Student: The target is glycoprotein 24A from Dictyostelium discoideum.

Target sequence: MVDLKITLVNEDGESTISGKGHPLPAPLIFPPIYIFRFTQYQTEGKLWDKNEFQIKSGKIEFDGEEYDIPESKGTWSKDDEENAIDVNLHLFRPPEKFFPKN

Starting minibinder: MKIYSQEEFEEIIEMYQRLVLAKFGKNAGDVLDFIEQAKAIIKKEFDAGDIKEANEALHELIEIMDQGLAQ

The two are predicted to dock like this:
Amino acid sequence: MVDLKITLVNEDGESTISGKGHPLPAPLIFPPIYIFRFTQYQTEGKLWDKNEFQIKSGKIEFDGEEYDIPESKGTWSKDDEENAIDVNLHLFRPPEKFFPKN
Amino acid sequence: MKIYSQEEFEEIIEMYQRLVLAKFGKNAGDVLDFIEQAKAIIKKEFDAGDIKEANEALHELIEIMDQGLAQ
Repeated sequence: MVDLKITLVNEDGESTISGKGHPLPAPLIFPPIYIFRFTQYQTEGKLWDKNEFQIKSGKIEFDGEEYDIPESKGTWSKDDEENAIDVNLHLFRPPEKFFPKN
Repeated sequence: MKIYSQEEFEEIIEMYQRLVLAKFGKNAGDVLDFIEQAKAIIKKEFDAGDIKEANEALHELIEIMDQGLAQ
């Protein structure tokens, strides 16, 4: 079952991560960073070869809805204890549905 | 809410770019990139004639920047 898919385009082409995942609550951090945690996932493409990346364009698909990613920057990190990956995106005004409130 | 013209919007962006460079120097890159993303989004709304929506976005940017620069 695929809950979350992120497609990112850069100079090296298209890269994807998809699987079981969800957005985390937006942190109070400057500049704003939005975190998408994947616990079961498949990756494709060369963007994941680096921990930091430039994004020319992209798309987030979550819960049957889509958000286009503008030209931006991102990172990813691995939590070996949880066998999870966090994809961190620097976004201005992403849709509210990607802001779980607590 | 004060309604800014597109010219005033551009002046506000330039002010924040200067403040970020002054505060963060060599470490300003990520914040400058964020400002460029926000500028492009807001400019698109001004260009489309959606002045009210552009201003809602611009005021959100102002709050984010003021909080971040005040730390």

Tutor: Every structure here is a computer model, and every effect on binding is predicted from those models rather than measured.

Student: The first round changes the binder by Phe34→Ile + Ile42→His, both in helix 2. Phe34 rests against target Pro31, Pro32 and Phe92, and Ile42 also touches Phe92. What happens?

Tutor: The pair is predicted to impair binding greatly, so the starting design remains our baseline, the best so far. Ile34 keeps Pro32 and Phe92 but trades Pro31 for target Leu91, while His42 makes no steady contact. Together they probably cover these nonpolar loops less well.

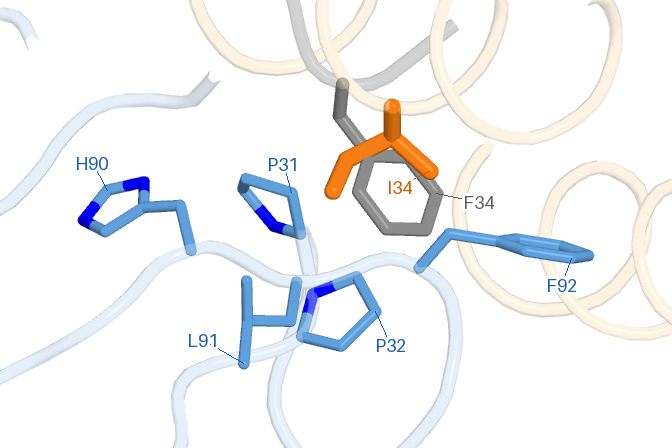
Phe34→Ile beside target Pro31, Pro32 and Phe92, with the old side chain gray, the new one orange and target residues blue. Here and below, any dashes link polar atoms that lie close in one sampled model; a bond that most other predictions lack is treated as absent in the text.

Student: What about Ile42→Gln + Glu45→Gln + Met65→Phe? Ile42 touches target Phe92, Glu45 has no steady partner, and Met65, in helix 3, meets target Phe30.

Tutor: Predicted binding is severely impaired. The variant has no reliable placement on the target, so contacts cannot explain why. Added polarity near Phe92 or a rigid ring crowding Phe30 might contribute.

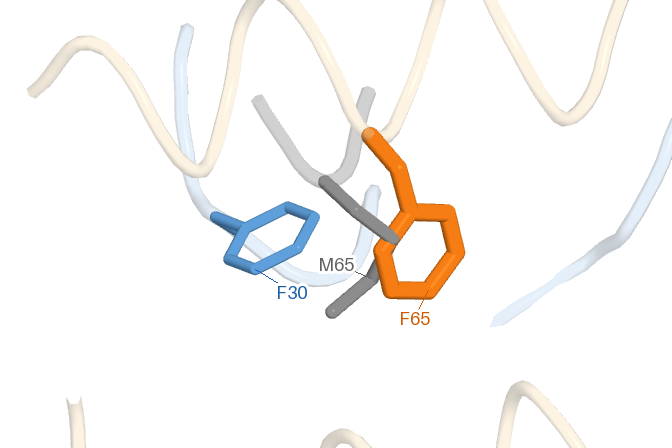
Met65→Phe next to target Phe30.

Student: Next is Phe34→Met + Leu61→Lys + Met65→Leu. Phe34 spans the two target prolines and Phe92, Leu61 meets Phe92 from helix 3, and Met65 touches target Phe30.

Tutor: These swaps are predicted to impair binding sharply, and no convincing complex emerges. Lys61 is a plausible culprit, since burying a charge is costly, but its effect isn't isolated.

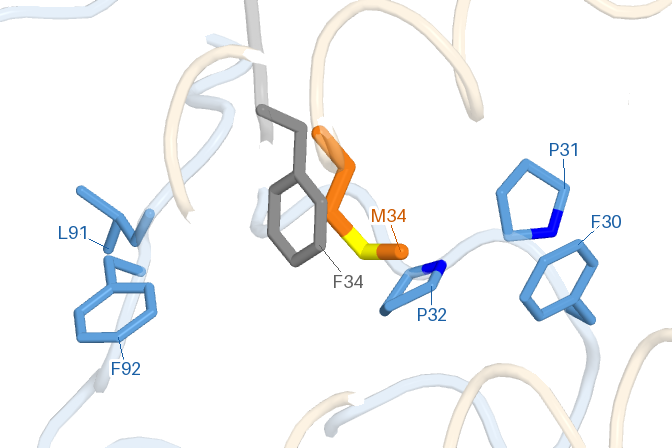
Phe34→Met among target Phe30, Pro31, Pro32 and Phe92.

Student: And Asp30→Asn + Asp33→Gln + Leu61→Phe? Both aspartates, in helix 2, form salt bridges with target Lys73, and Leu61 lies against target Phe92.

Tutor: This round is predicted to improve binding, and all three swaps enter the baseline. Asn30 hydrogen-bonds to Lys73. Gln33 hydrogen-bonds to target Gln54 and rests on target Ser72 and Lys73, while Phe61 keeps the Phe92 contact. Neutral amides seem to suit these polar strand residues, and a ring may fill the space beside Phe92 better, though the credit can't be divided.

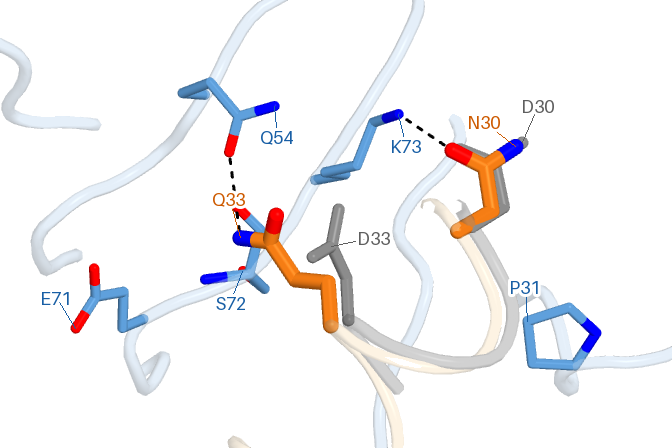
Asp30→Asn and Asp33→Gln near target Gln54, Ser72 and Lys73.

Student: Then comes Phe34→Trp + Ile41→Leu + Glu45→Asp. Phe34 covers target Pro31, Pro32 and Phe92. Farther along helix 2, Ile41 touches Phe92 and Glu45 grazes target Arg93.

Tutor: The combination is predicted to impair binding and is dropped. Trp34 keeps the old contacts, adds target His90 and Leu91, and hydrogen-bonds to the Leu91 backbone. Leu41 stays on Phe92, Asp45 has no steady contact, and binder Asn30 loses its hydrogen bond to target Lys73. That loss may matter, but the contacts give no clear explanation.

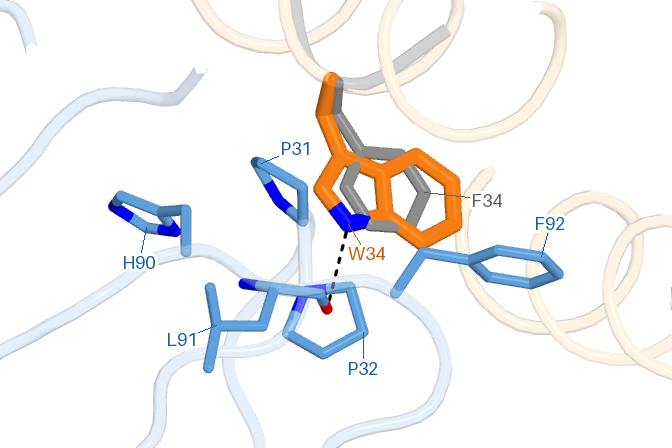
Phe34→Trp with target Pro31, Pro32, His90, Leu91 and Phe92.

Student: How does Phe24→Asp + Ala38→Tyr fare? Phe24 reaches target Phe30 from helix 1, and Ala38 sits against target Phe92 from helix 2.

Tutor: Binding is predicted to be badly impaired, with no trustworthy bound arrangement. Aspartate is a poor nonpolar partner for Phe30, and tyrosine may be too large for alanine's space.

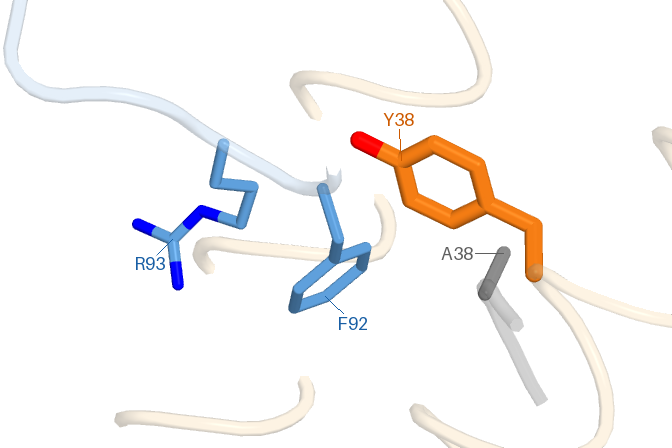
Ala38→Tyr beside target Phe92 and Arg93.

Student: Take Ala38→Pro + Glu53→Gln + Glu60→Met. Ala38 touches target Phe92. In helix 3, Glu53 has no steady contact in this baseline, while Glu60 touches Phe92 and forms a salt bridge with target Arg93.

Tutor: Predicted binding is essentially unchanged, so the baseline stays. Pro38 and Met60 both meet Phe92, and Gln53 remains unengaged. Binder Ile42 leaves Phe92, and binder Glu45 takes over the salt bridge to Arg93, perhaps offsetting the one lost.

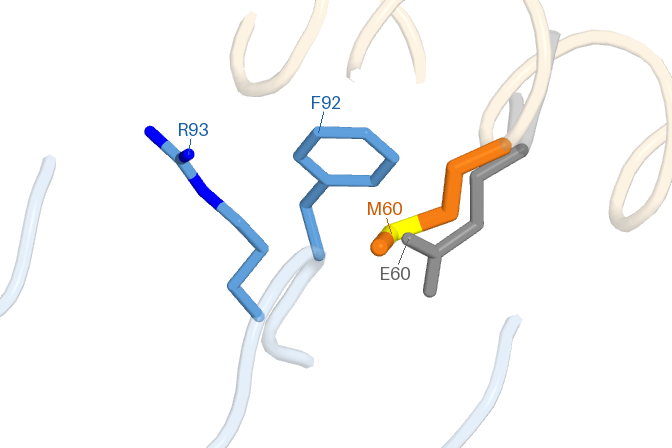
Glu60→Met near target Phe92 and Arg93.

Student: What of Val31→Gly + Phe34→Trp + Ile41→Val, all in helix 2? Val31 touches target Phe30, Phe34 the target prolines and Phe92, and Ile41 also Phe92.

Tutor: They are predicted to impair binding heavily. Trp34 again bonds to the backbone of target Leu91 and Val41 keeps Phe92, but Gly31 only brushes target Phe30 and Pro31. Glycine removes packing and can loosen a helix, which may outweigh the added hydrogen bond.

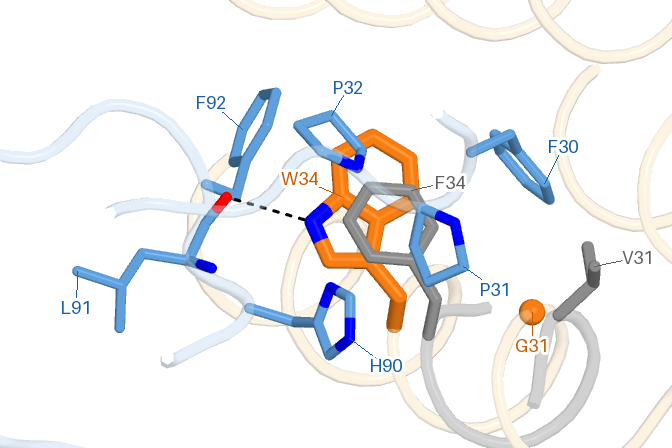
Val31→Gly and Phe34→Trp with target Phe30, Pro31, Leu91 and Phe92.

Student: Now Phe34→Trp + Ala40→Asn + Glu45→Asp. Phe34 still meets the target prolines and Phe92, Ala40 has no steady contact, and Glu45 skims target Arg93.

Tutor: Predicted binding improves, making this the baseline. Trp34 covers target Pro31, Pro32, His90 and Phe92 and hydrogen-bonds to the Leu91 backbone, which phenylalanine's ring cannot do. Neither Asn40 nor Asp45 engages the target steadily, so tryptophan is an appealing but unproven explanation. Context matters: the earlier variant with Trp34 and Asp45 fell behind, differing only in having Ala40 and Leu41.

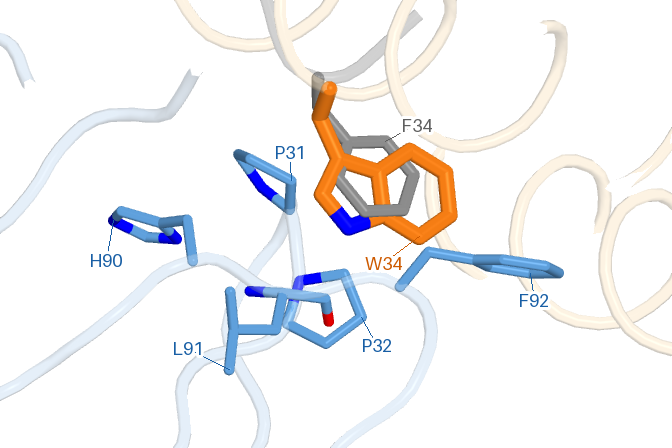
Phe34→Trp among target Pro31, Pro32, His90, Leu91 and Phe92.

Student: What follows from Asn30→Gly + Ala38→Leu + Phe61→Leu? Asn30 rests on target Lys73, and the other two on target Phe92.

Tutor: A large impairment of binding is predicted, and the binder's position becomes uncertain. Leu38 may crowd Phe92 while Leu61 withdraws an aromatic partner, and Gly30 offers Lys73 no side chain.

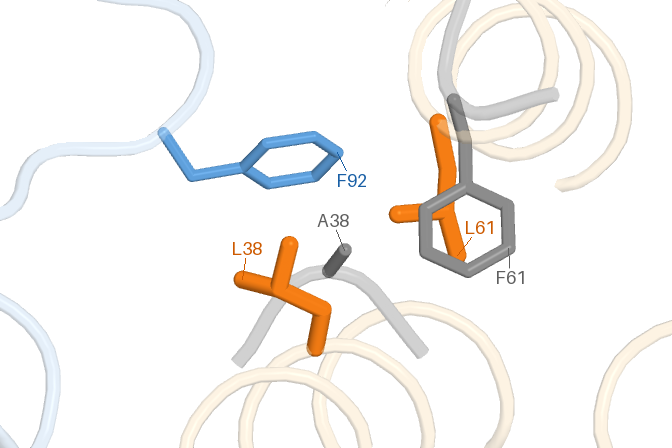
Ala38→Leu and Phe61→Leu around target Phe92.

Student: And Phe24→Met + Ile64→Arg? Phe24 contacts target Phe30, and Ile64, in helix 3, contacts target Pro32 and Phe92.

Tutor: This pair is predicted to impair binding severely. Met24 loses steady contact with Phe30, and Arg64 keeps only Pro32. Both target rings thus lose a nonpolar neighbor, which small gains elsewhere apparently cannot replace.

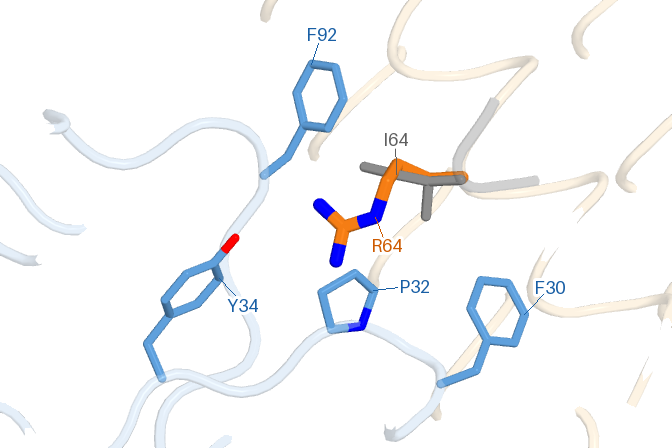
Ile64→Arg near target Phe30, Pro32, Tyr34 and Phe92.

Student: Consider Gln33→His + Trp34→Phe + Gln37→Met. Gln33 hydrogen-bonds to target Gln54, and Trp34 to the target Leu91 backbone. Gln37, also in helix 2, touches target Pro70 and Leu91 and bonds to the backbone of His90 and Phe92.

Tutor: The prediction is greatly impaired binding. His33 lies on target Ser72 and Lys73, Phe34 on the prolines and Phe92, and Met37 on Pro70 and Leu91, but all those hydrogen bonds vanish. Packing alone seems a poor substitute along this polar edge.

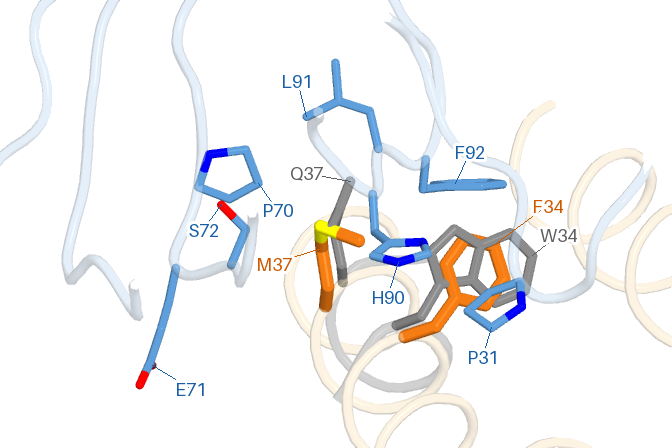
Trp34→Phe and Gln37→Met beside target Pro70, His90, Leu91 and Phe92.

Student: Helix 3 now takes Ala57→Glu + Glu60→Leu + Phe61→Asn. Ala57 and Phe61 touch target Phe92, and Glu60 pairs with target Arg93.

Tutor: That is predicted to impair binding drastically, leaving no dependable complex to inspect. Polar residues probably suit the space around Phe92 poorly, and leucine cannot form the salt bridge.

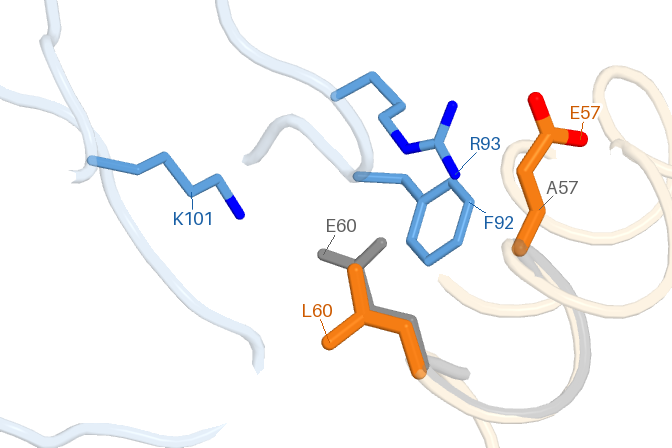
Ala57→Glu and Glu60→Leu, overlaid on the baseline's pose, near target Phe92, Arg93 and Lys101.

Student: What about Gln33→Ile + Gln37→Arg + Gly68→Ile? Gln33 bonds to target Gln54, Gln37 to the target backbone at His90 and Phe92, and Gly68, in helix 3, just reaches target Phe30.

Tutor: Modelled binding is strongly impaired, and the docking is uncertain. Isoleucine's side chain cannot hydrogen-bond, and arginine probably cannot mimic glutamine's compact pairing of donor and acceptor.

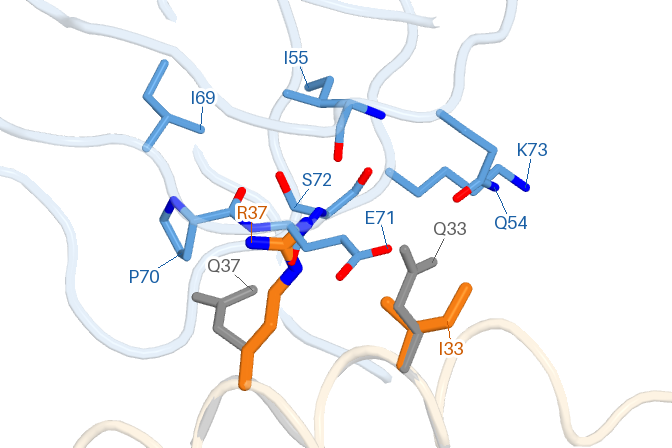
Gln33→Ile and Gln37→Arg, overlaid on the baseline's pose, near target Gln54, Pro70 and Lys73.

Student: And Asn30→Tyr + Gln37→Arg + Ala57→Ser? Asn30 touches target Lys73, Gln37 makes those backbone bonds, and Ala57 touches target Phe92.

Tutor: These too are predicted to impair binding greatly, with no reliable placement. Every round replacing Gln37 has fared badly, suggesting that its amide matters, although other swaps always came along.

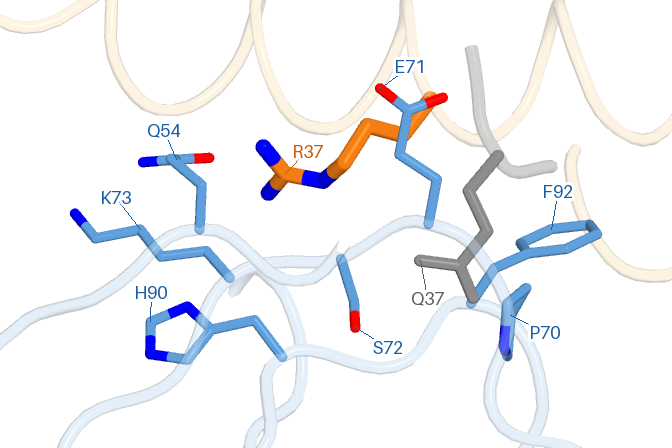
Gln37→Arg among target Pro70, Lys73, His90 and Phe92.

Student: Next is Ala38→Pro + Ile41→Leu. Both old residues lie against target Phe92.

Tutor: Together they are predicted to improve binding, and both join the baseline. Each keeps Phe92, Leu41 also reaches target Arg93, and binder Gln37 and Glu60 gain contact with Phe92. Proline often strains a helix, but here the pair may settle the binder more closely around that ring. Each swap appeared earlier without an overall gain, so the benefit seems to depend on the surrounding residues.

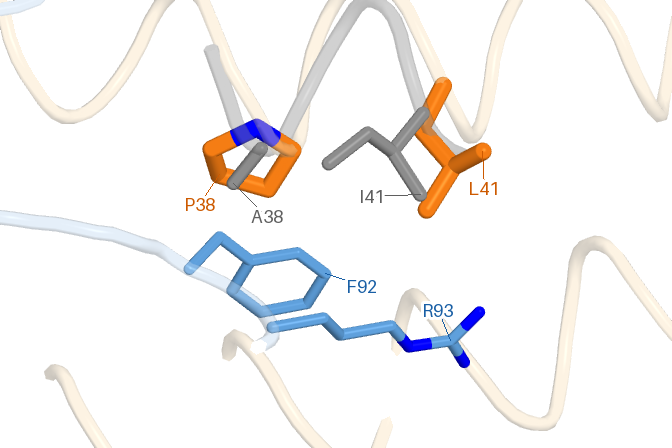
Ala38→Pro and Ile41→Leu beside target Phe92 and Arg93.

Student: How about Gln6→Lys + Leu21→Glu + Pro38→Ala? The first two, in helix 1, have no steady target contact, and Pro38 touches target Phe92.

Tutor: Binding is predicted to be sharply impaired. Lys6 and Glu21 remain unengaged, and Ala38 keeps Phe92. Binder Ile42 and Ala57 gain that ring, but Gln37 and Glu60 stop packing against it, and Leu41 leaves target Arg93. This fits a role for proline in shaping the site, though the new charges could also disturb the binder's fold.

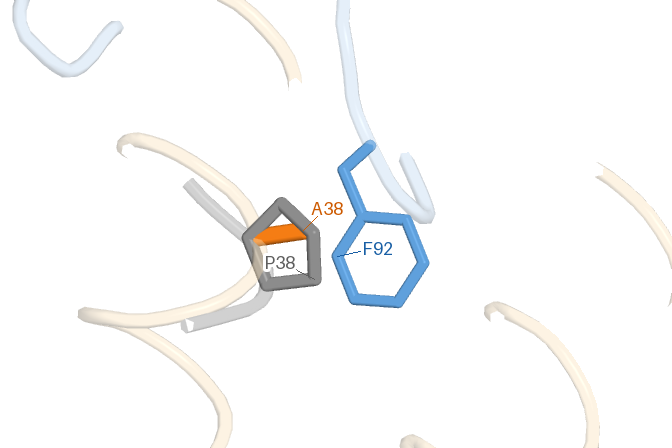
Pro38→Ala next to target Phe92.

Student: What does Leu41→Tyr + Glu60→Leu + Ile64→Tyr do? Leu41 touches target Phe92 and Arg93, Glu60 touches Phe92 and salt-bridges to Arg93, and Ile64 meets target Pro32 and Phe92.

Tutor: It is predicted to impair binding severely. Tyr41 hydrogen-bonds to Arg93 but leaves Phe92, while Leu60 keeps Phe92 without the salt bridge. Tyr64 retains its packing and bonds to the target's Tyr34. The new hydrogen bonds apparently don't repay the lost packing and charge pairing.

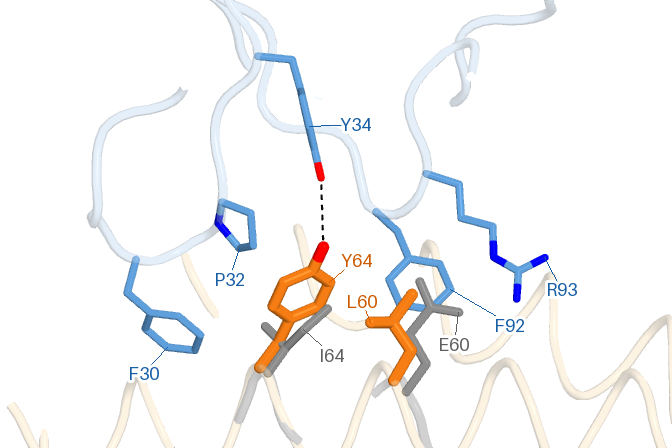
Glu60→Leu and Ile64→Tyr near target Pro32, Tyr34, Phe92 and Arg93.

Student: Which design comes out best overall?

Tutor: The one carrying Asp30→Asn + Asp33→Gln + Phe34→Trp + Ala38→Pro + Ala40→Asn + Ile41→Leu + Glu45→Asp + Leu61→Phe. It is predicted to bind far better than the start, with a confidently modelled interface.

Its sequence is: MKIYSQEEFEEIIEMYQRLVLAKFGKNAGNVLQWIEQPKNLIKKDFDAGDIKEANEALHEFIEIMDQGLAQ

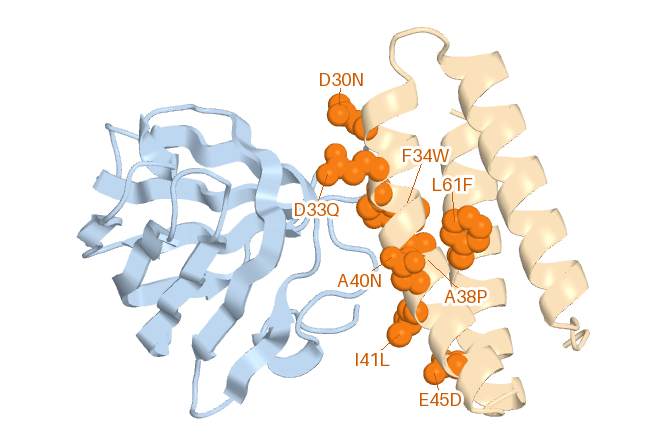
The final complex, with the target pale blue, the binder pale orange and side chains that differ from the start as orange spheres.

Student: So what does this target want from a binder?

Tutor: The predictions favor a snug, largely nonpolar enclosure for target Phe92, built from binder Trp34, Pro38, Leu41, Phe61 and Ile64. Trp34 also covers the target's Pro31 and Pro32, while binder Phe24, Val31 and Met65 give target Phe30 hydrophobic company.

Around that core they favor well-placed polar groups. Binder Trp34 and Gln37 hydrogen-bond to the target backbone from His90 to Phe92. Neutral amides at binder positions 30 and 33 meet target Lys73 and Gln54, and an acid at 60 pairs with target Arg93.

They disfavor designs with bulky side chains at binder position 38, glycine at 30 or 31, a replacement for Gln37, or polar and charged residues at 24, 57, 61 and 64. Since the swaps always came in groups, these preferences are inferences, and the predictions support the combination more firmly than any single swap.